User: Which surface of gluconokinase from a Xanthomonadales bacterium does this 68-residue minibinder cover?

Target: MNGLAARAHDDAPVIVVMGVSGCGKSTLAKWLAVHFGLTLIEADDHHSAANRAHMAAGLALTDAMREPFVRSLCRAIGSERGGCVVAFSALRRTHRQRLRALGRPLLFLHLDIDRSRAEQQLRARRGHFMPASLVNSQFDALESADGEPDVQILPVDASASELARRAILRIEPFLQQRFDALGGAAP

Starting binder: MDREMKEMFRKAMRRNVPEFDIPEEDRAELLRLLEELERALAAGDEEASERLVEEIMGRWLRLMGSGR

Co-folded model of the target and the binder:
């Protein structure tokens, strides 16, 4: 898809896999990027070394500490000529609005997970720089997406394959609308 | 990753590897790994299929510009 011809930049879709740490954002985003032939952007790659060290010490980032990170992420998405899948917590309404301001077709998939399952999944991960002790701060930071029509909730309550299947079902109509608007074939 | 998800991954890669504009050296290696994955899935070899999915996925995502 993306390797055959350049799409108009303003029409290239952005799919954001969002949610608290431990919900499985990165794993699902990787799979979706492969499935749809889209570029993967990992938001965590946009944190400074100082931010990563702060989180590794079990300390939550302030809004001021997040700002350079959000700015770097938005630049990366805005520079992407093709469609992309973005693994990004997007817990704050202002962060979601920053992504909307890029003017790209945008879908958020909110991986809705309960605290105990999030803690369990974080403890099972090797090399993760956010300790499970930060789970409460993640849930405290999560601002409701009520009234945000581009945010769809995807409960994390079944197998990884079922979650992936449900995600595909939400994404396919969104991509079809973009291809229909461009006069192209389905993806 | 369960068997069904590995099959969905395999089908997506079978679609993508021939169609995307990637170097022929990388295309040949990905197709070879996909053949190995197909055999591992047919044999029910869960360890091999898991390892192959991870290797194919990593190579693909690096080619698509996601791993820099």
């Amino acid at each position: 898809m993306n390797g055959l011809a350049a799409r108009a930049h303003d029409d290239a879709p952005v799919i954001v896999v969002m949610g608290v740490s431990g919900c499985g954002k990165s794993t699902l985003a990787k799979w979706l990027a492969v499935h749809f032939g889209l570029t993967l952007i990992e938001a965590d790659d946009h944190h400074s070394a100082a931010n990563r060290a702060h989180m590794a010490a079990g300390l939550a980032l302030t809004d001021a500490m997040r700002e350079p990170f959000v700015r770097s992420l938005c630049r990366a998405i805005g520079s992407e000529r093709g469609g992309c899948v973005v693994a990004f917590s997007a817990l704050r309404r202002t962060h979601r609005q920053r992504l909307r301001a890029l003017g790209r077709p945008l879908l958020f998939l909110h991986l809705d997970i309960d605290r105990s399952r999030a803690e369990q999944q974080l403890r099972a991960r090797r090399g993760h720089f956010m300790p499970a002790s930060l789970v409460n701060s993640q849930f405290d930071a999560l601002e409701s997406a009520d009234g945000e029509p581009d945010v769809q909730i995807l409960p994390v309550d079944a197998s990884a394959s079922e979650l992936a299947r449900r995600a595909i079902l939400r994404i396919e109509p969104f991509l079809q609308q973009r291809f229909d608007a461009l006069g192209g074939a389905a993806p | 990753m369960d068997r069904e998800m590995k099959e969905m991954f395999r089908k997506a890669m079978r679609r993508n590897v021939p169609e995307f504009d990637i170097p022929e050296e990388d295309r040949a290696e990905l197709l070879r790994l996909l053949e190995e994955l197909e055999r591992a899935l047919a044999a029910g070899d869960e360890e091999a299929s898991e390892r192959l999915v991870e290797e194919i996925m990593g190579r693909w995502l690096r080619l698509m510009g996601s791993g820099r």

Advisor: It covers the target helix bearing Trp31, Val34 and His35, the loop and strand from Gly37 to Leu40, and a second helix around Ser161 and Arg165. All structures and binding outcomes here are computed, and none has been measured. Each variant is compared with the template, the best design so far.

User: Binder Ser66, in helix 3, has no steady target contact. Assume S66N is introduced. Is binding predicted to drop?

Advisor: No, it is predicted to stay about level. Asn66 also finds no lasting partner, which probably explains the indifference. The template stays.

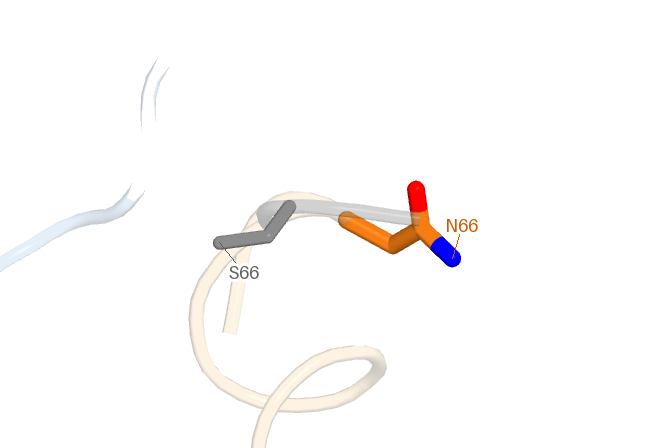
S66N, with the old binder laid onto the new pose and no target residue near enough to draw; close-ups show old side chains gray, new ones orange and target residues blue. Only one of the repeated predictions is pictured each time, with dashes for its possible hydrogen bonds; some don't hold up in repeat predictions, and the text doesn't count them.

User: Binder Asp2 grazes target Ser159 and Ser161, Glu4 forms a salt bridge with target Arg165, and Ala12 rests on target His35. Do D2F, E4D and A12L together reduce affinity?

Advisor: Yes, predicted affinity falls, and the template stays. The variant cannot be placed reliably. A shorter acid might miss the arginine, or leucine might crowd the histidine, but no single replacement can be blamed.

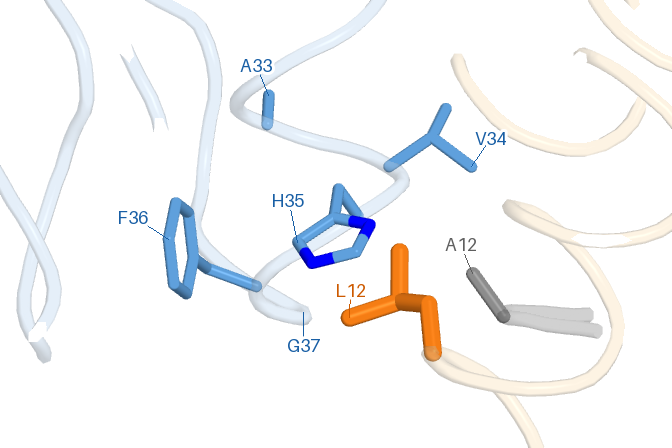
A12L, with the variant laid onto the earlier pose, beside target Ala33 to Gly37.

User: Binder Asn16, in helix 1, hydrogen-bonds to the backbone of target Val34. I claim N16H would impair recognition. True?

Advisor: Not true; predicted recognition improves greatly, and this becomes the template. His16 hydrogen-bonds to the backbone of target Val34, His35 and Gly37 and lies against Gly37, while binder Trp60 loses its packing on Val34. Helix ends expose backbone carbonyls, and the imidazole ring seems well shaped to cap this one.

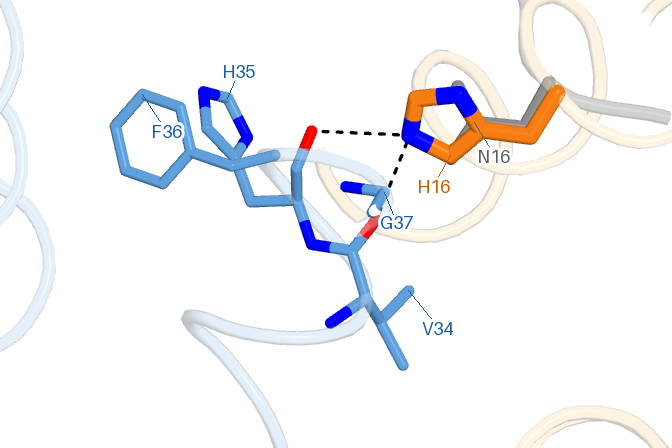
N16H beside target Val34, His35, Phe36 and Gly37.

User: Binder Ala12 sits against target His35. How does the A12N variant bind compared with the template?

Advisor: Far more weakly, by prediction, so it is dropped. No trustworthy pose emerges. The spot probably suits a small nonpolar side chain, consistent with the earlier variant containing leucine.

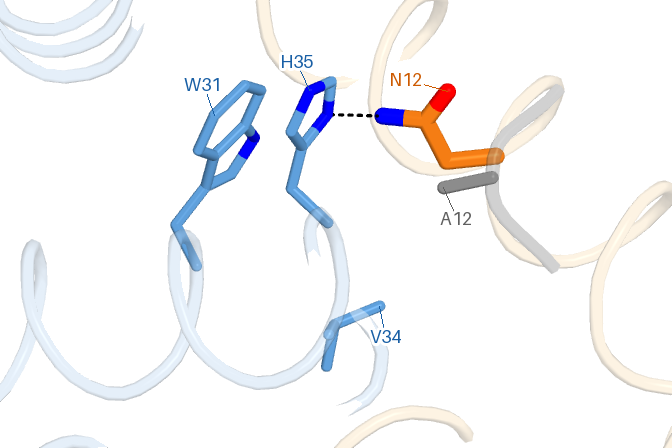
A12N near target Trp31, Val34 and His35.

User: Binder Asp2 now hydrogen-bonds to target Ser161, Arg15 to the backbone of target His35, and His16 caps that helix. Do D2E, R15Y and H16Q strengthen or weaken the complex?

Advisor: They are predicted to weaken it greatly, and none is kept. The pose becomes uncertain. All three alter hydrogen-bonding side chains, so lost polar anchoring is plausible, though their shares cannot be separated.

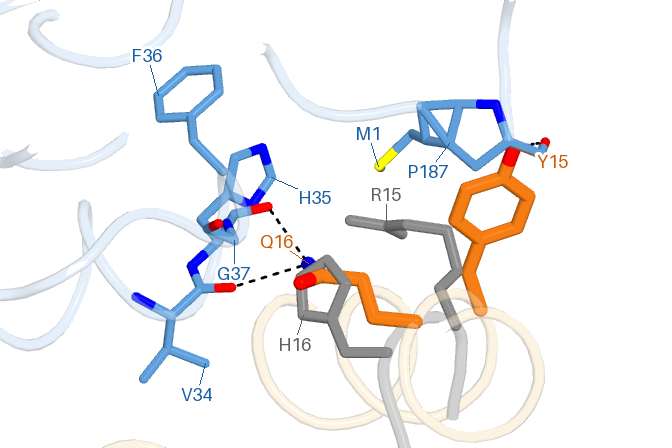
H16Q and R15Y with target Met1, Val34 to Gly37, and Pro187.

User: Characterise the effect of H16F alone, replacing the ring that bonds to the backbone of target Val34, His35 and Gly37.

Advisor: Unfavourable: predicted binding suffers, and histidine stays. Phe16 lies against target Phe36 and Gly37, but its ring cannot donate a hydrogen bond to a carbonyl. Packing alone apparently does not replace those bonds.

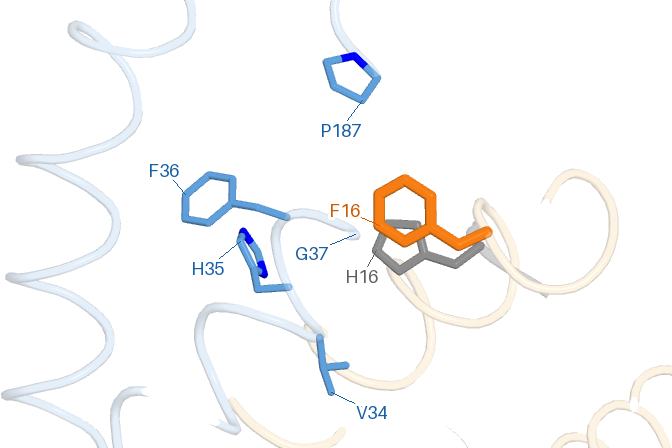
H16F beside target Val34 to Gly37 and Pro187.

User: Binder Met8 brushes target Ile168, Ala12 meets target His35, and Trp60 skims target Val34. With M8S, A12K and W60G, is binding predicted to drop?

Advisor: Yes, sharply, and the template stands. No dependable pose is found. Losing two large hydrophobic side chains could loosen the binder's fold, and lysine could crowd position 12, but the causes are entangled.

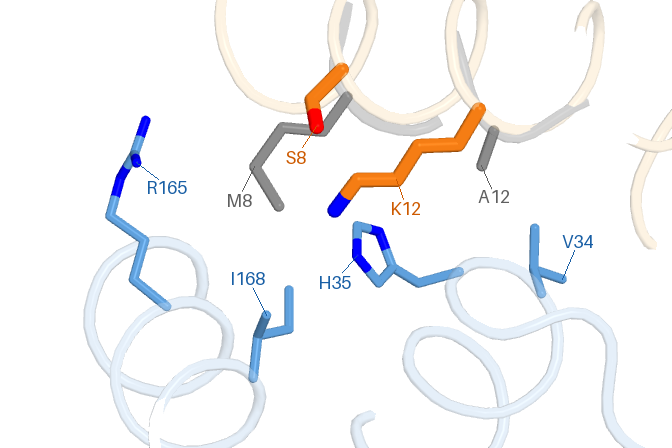
A12K and M8S, with the variant laid onto the earlier pose, near target Val34, His35, Arg165 and Ile168.

User: Binder Met57, in helix 3, leans on target Trp31. Does M57Y reduce affinity?

Advisor: Yes, the predicted loss is large, so methionine stays. The model cannot settle on a pose. A flexible methionine may fit beside the tryptophan where a broad, rigid ring cannot.

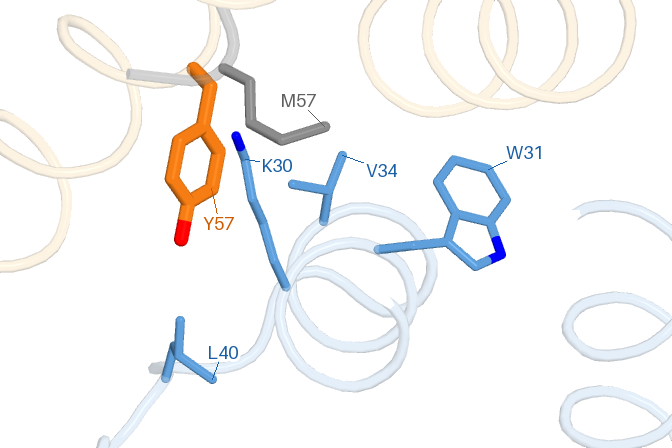
M57Y among target Lys30, Trp31, Val34 and Leu40.

User: Binder Phe9, in helix 1, covers target Trp31 and Val34. Is it true that F9Y would impair recognition?

Advisor: True; predicted recognition is severely impaired, and Phe9 remains. The variant has no reliable placement. Tyrosine adds only a hydroxyl, suggesting that this greasy patch offers it neither room nor a polar partner.

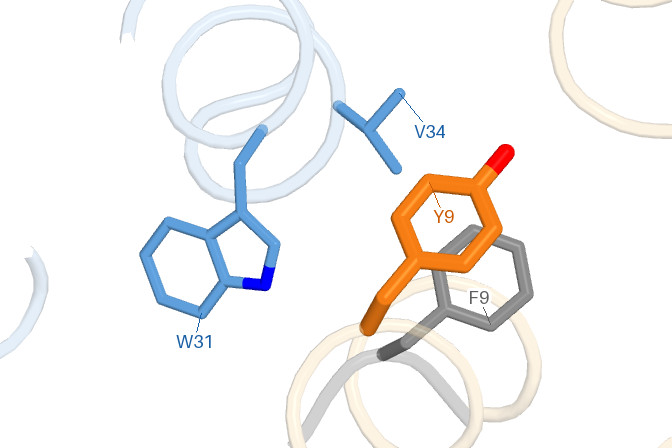
F9Y beside target Trp31 and Val34.

User: Met1, at the binder's tip, touches target Trp31. How does M1F compare with the template?

Advisor: It is predicted to bind about as well, and is not adopted. Phe1 contacts target Trp31 and Ala160. Binder Asp2 gains a backbone hydrogen bond with target Ser161 and a salt bridge with target Arg165, which binder Met5 also reaches. Extra contacts at a presumably mobile end seem to add little.

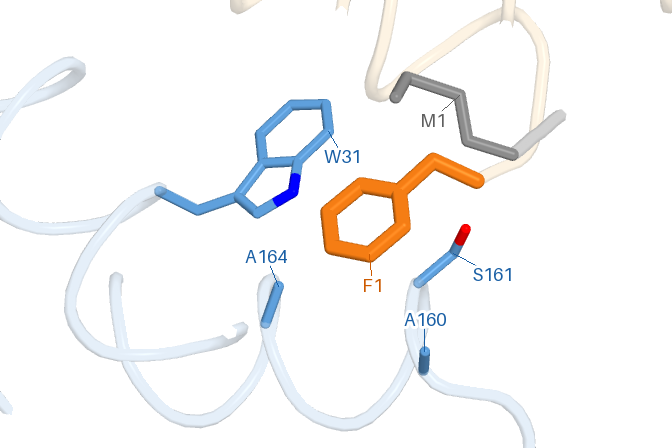
M1F near target Trp31, Ala160, Ser161 and Ala164.

User: Binder Gly67, at the end of helix 3, has no stable target partner. Does G67R strengthen or weaken the complex?

Advisor: It strengthens the predicted complex and joins the template. Arg67 has no steady contact either, although binder Met57 now reaches target Lys30. Arginine favours helices more than glycine does, so the benefit may be indirect.

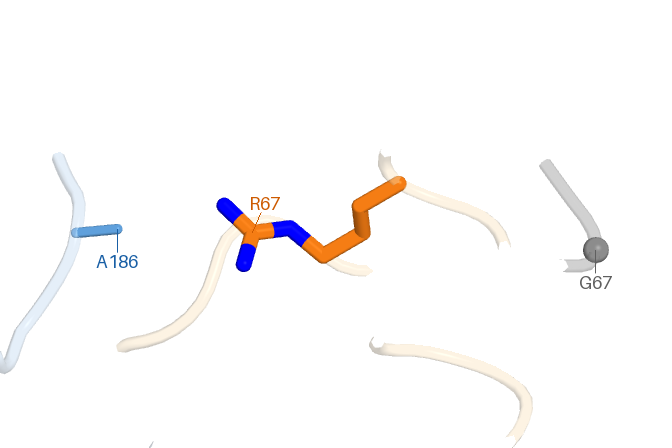
G67R, with the old binder laid onto the new pose, near target Ala186.

User: Binder Met5, in helix 1, nestles among target Trp31, Ala160, Ser161 and Ala164. What is the effect of M5E?

Advisor: Very unfavourable: predicted binding suffers heavily, and Met5 is retained. No convincing pose remains. Burying a carboxylate in this mostly nonpolar hollow would probably cost it water without supplying a countercharge.

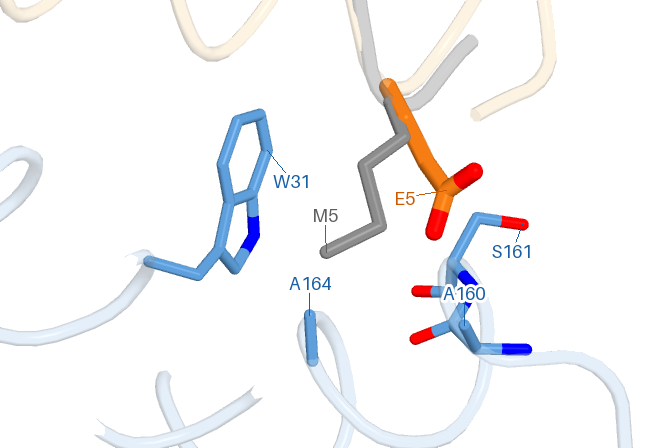
M5E among target Trp31, Ala160, Ser161 and Ala164.

User: Binder Met8 only brushes target Ala164 and Ile168. Assume M8A is introduced. Is binding expected to drop?

Advisor: Yes, steeply, so the template stays. Ala8 has no steady target contact, binder Met5 loses target Ala164, and binder Ala12 loses target Val34. Met8 may brace its neighbours, which would also fit the earlier variant containing serine here.

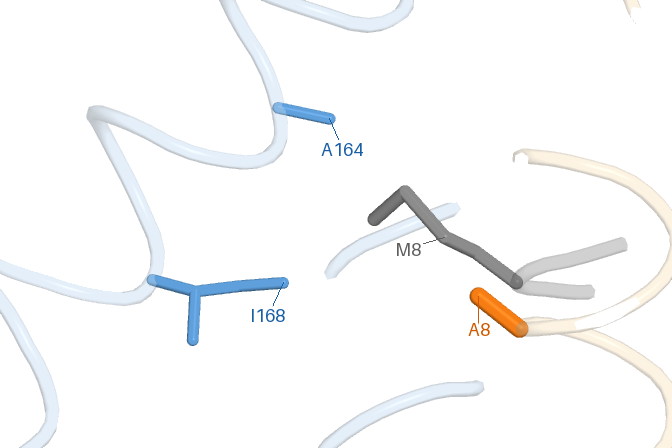
M8A near target Ala164 and Ile168.

User: Binder Met64, in helix 3, lightly touches target Thr39. Does M64F reduce affinity?

Advisor: Yes, predicted affinity declines, and methionine is kept. Phe64 lies against target Gly37, Leu38 and Thr39, so the added contacts don't explain the result. This edge may prefer a pliable side chain.

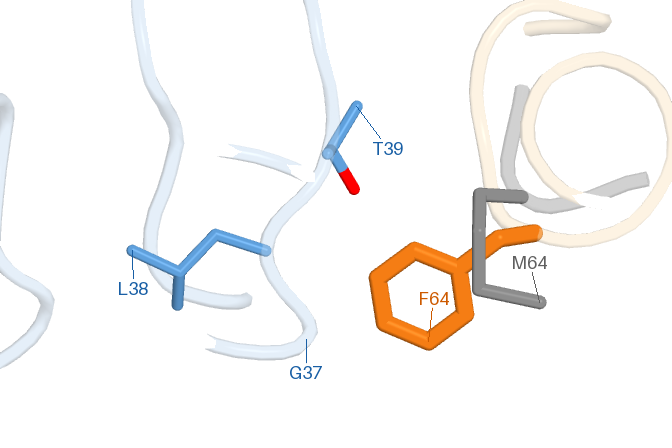
M64F beside target Gly37, Leu38 and Thr39.

User: Binder Lys11 and Glu19, in helix 1, and Gly58, in helix 3, all lack steady target contacts. K11E, E19R and G58P would impair recognition. True?

Advisor: Not true; predicted recognition improves, and all three enter the template. None gains a steady contact, but binder Met57 now packs against target Val34, and binder Met64 against target Leu38. Proline can bend a helix and might reseat helix 3, though the charge swaps could matter as much.

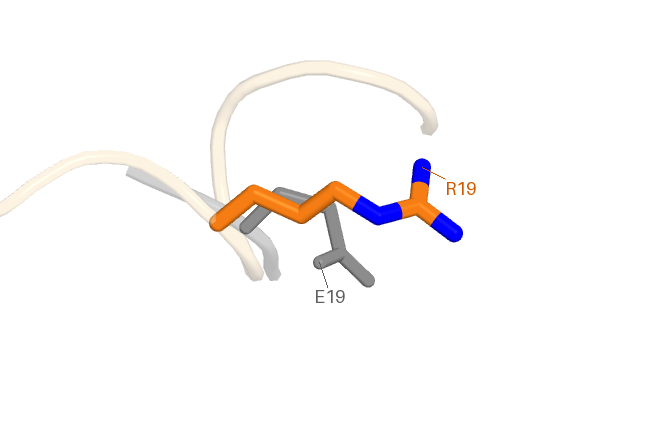
E19R, with no target residue near enough to draw.

User: Binder Arg15 hydrogen-bonds to the backbone of target His35. Describe how the R15K variant binds.

Advisor: Much as the template does, by prediction, so Arg15 stays. Lys15 bonds instead to the backbone of Pro187, the target's last residue. One polar contact apparently substitutes for another.

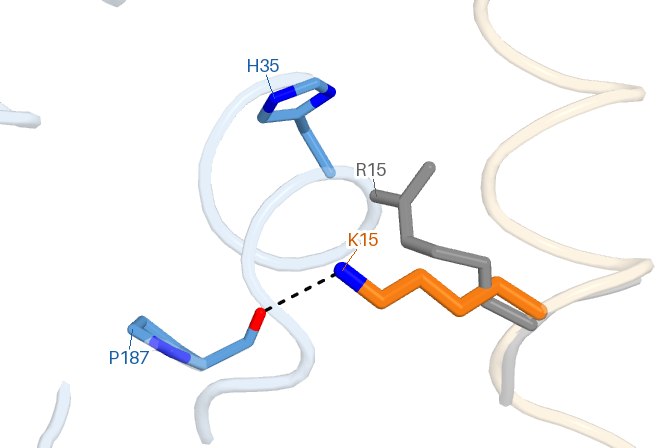
R15K with target His35 and Pro187.

User: Binder His16 bonds to the backbone of target Val34, His35 and Gly37, Pro58 has no steady partner, and Met64 rests on target Leu38. Do H16Y, P58G and M64I strengthen or weaken the complex?

Advisor: They weaken it in the prediction and are not kept. Tyr16 bonds to the backbone of target His35 and Phe36 and packs along His35 to Gly37. Gly58 has no steady contact, and Ile64 merely grazes target Leu38 and Thr39. Binder Arg15 loses its bond to His35, and binder Met57 loses target Val34. Altered capping or a shifted helix 3 could each be responsible.

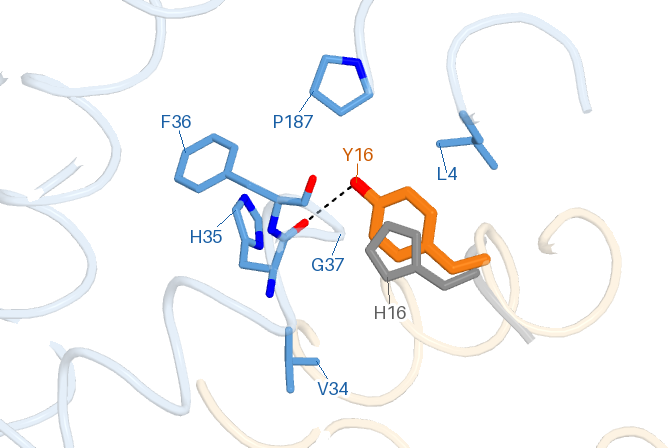
H16Y with target Leu4, Val34 to Gly37, and Pro187.

User: Which design is best overall?

Advisor: The one carrying K11E, N16H, E19R, G58P and G67R. It is predicted to bind far better than the start, with a confidently modelled interface.

Final binder: MDREMKEMFREAMRRHVPRFDIPEEDRAELLRLLEELERALAAGDEEASERLVEEIMPRWLRLMGSRR

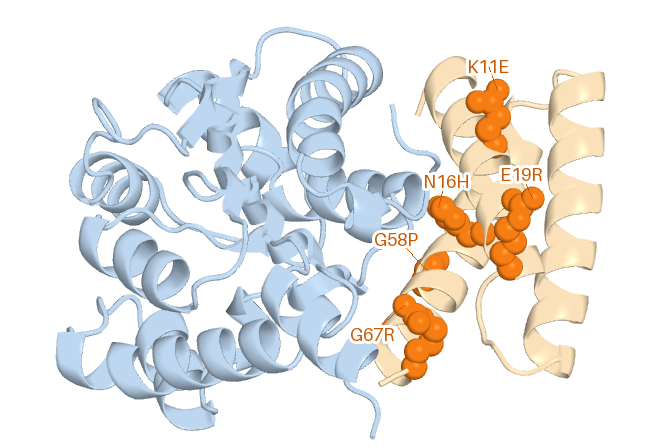
The final complex, target pale blue and binder pale orange, with side chains that differ from the start as orange spheres.

User: What does this target want from a binder?

Advisor: The predictions favour hydrophobic cover over target Trp31 and Val34, from binder Met5, Phe9, Met57 and Leu61, with Met8 in support and a small Ala12 against target His35. They favour histidine at binder position 16, bonding to the backbone where that target helix ends, and methionine at 64 beside target Leu38.

At the rim, binder Asp2 pairs with target Ser161, Glu4 with target Arg165, and Arg68 with target Glu80, although none is tested alone. Binder positions 1, 15 and 66 tolerate the single replacements tried, and residues without steady contacts can still help, perhaps by shaping the helices.

The predictions argue against charge at binder position 5, shrinking Met8, enlarging Ala12, tyrosine at 9 or 57, and phenylalanine at 16 or 64. More contacts alone do not ensure better predicted binding.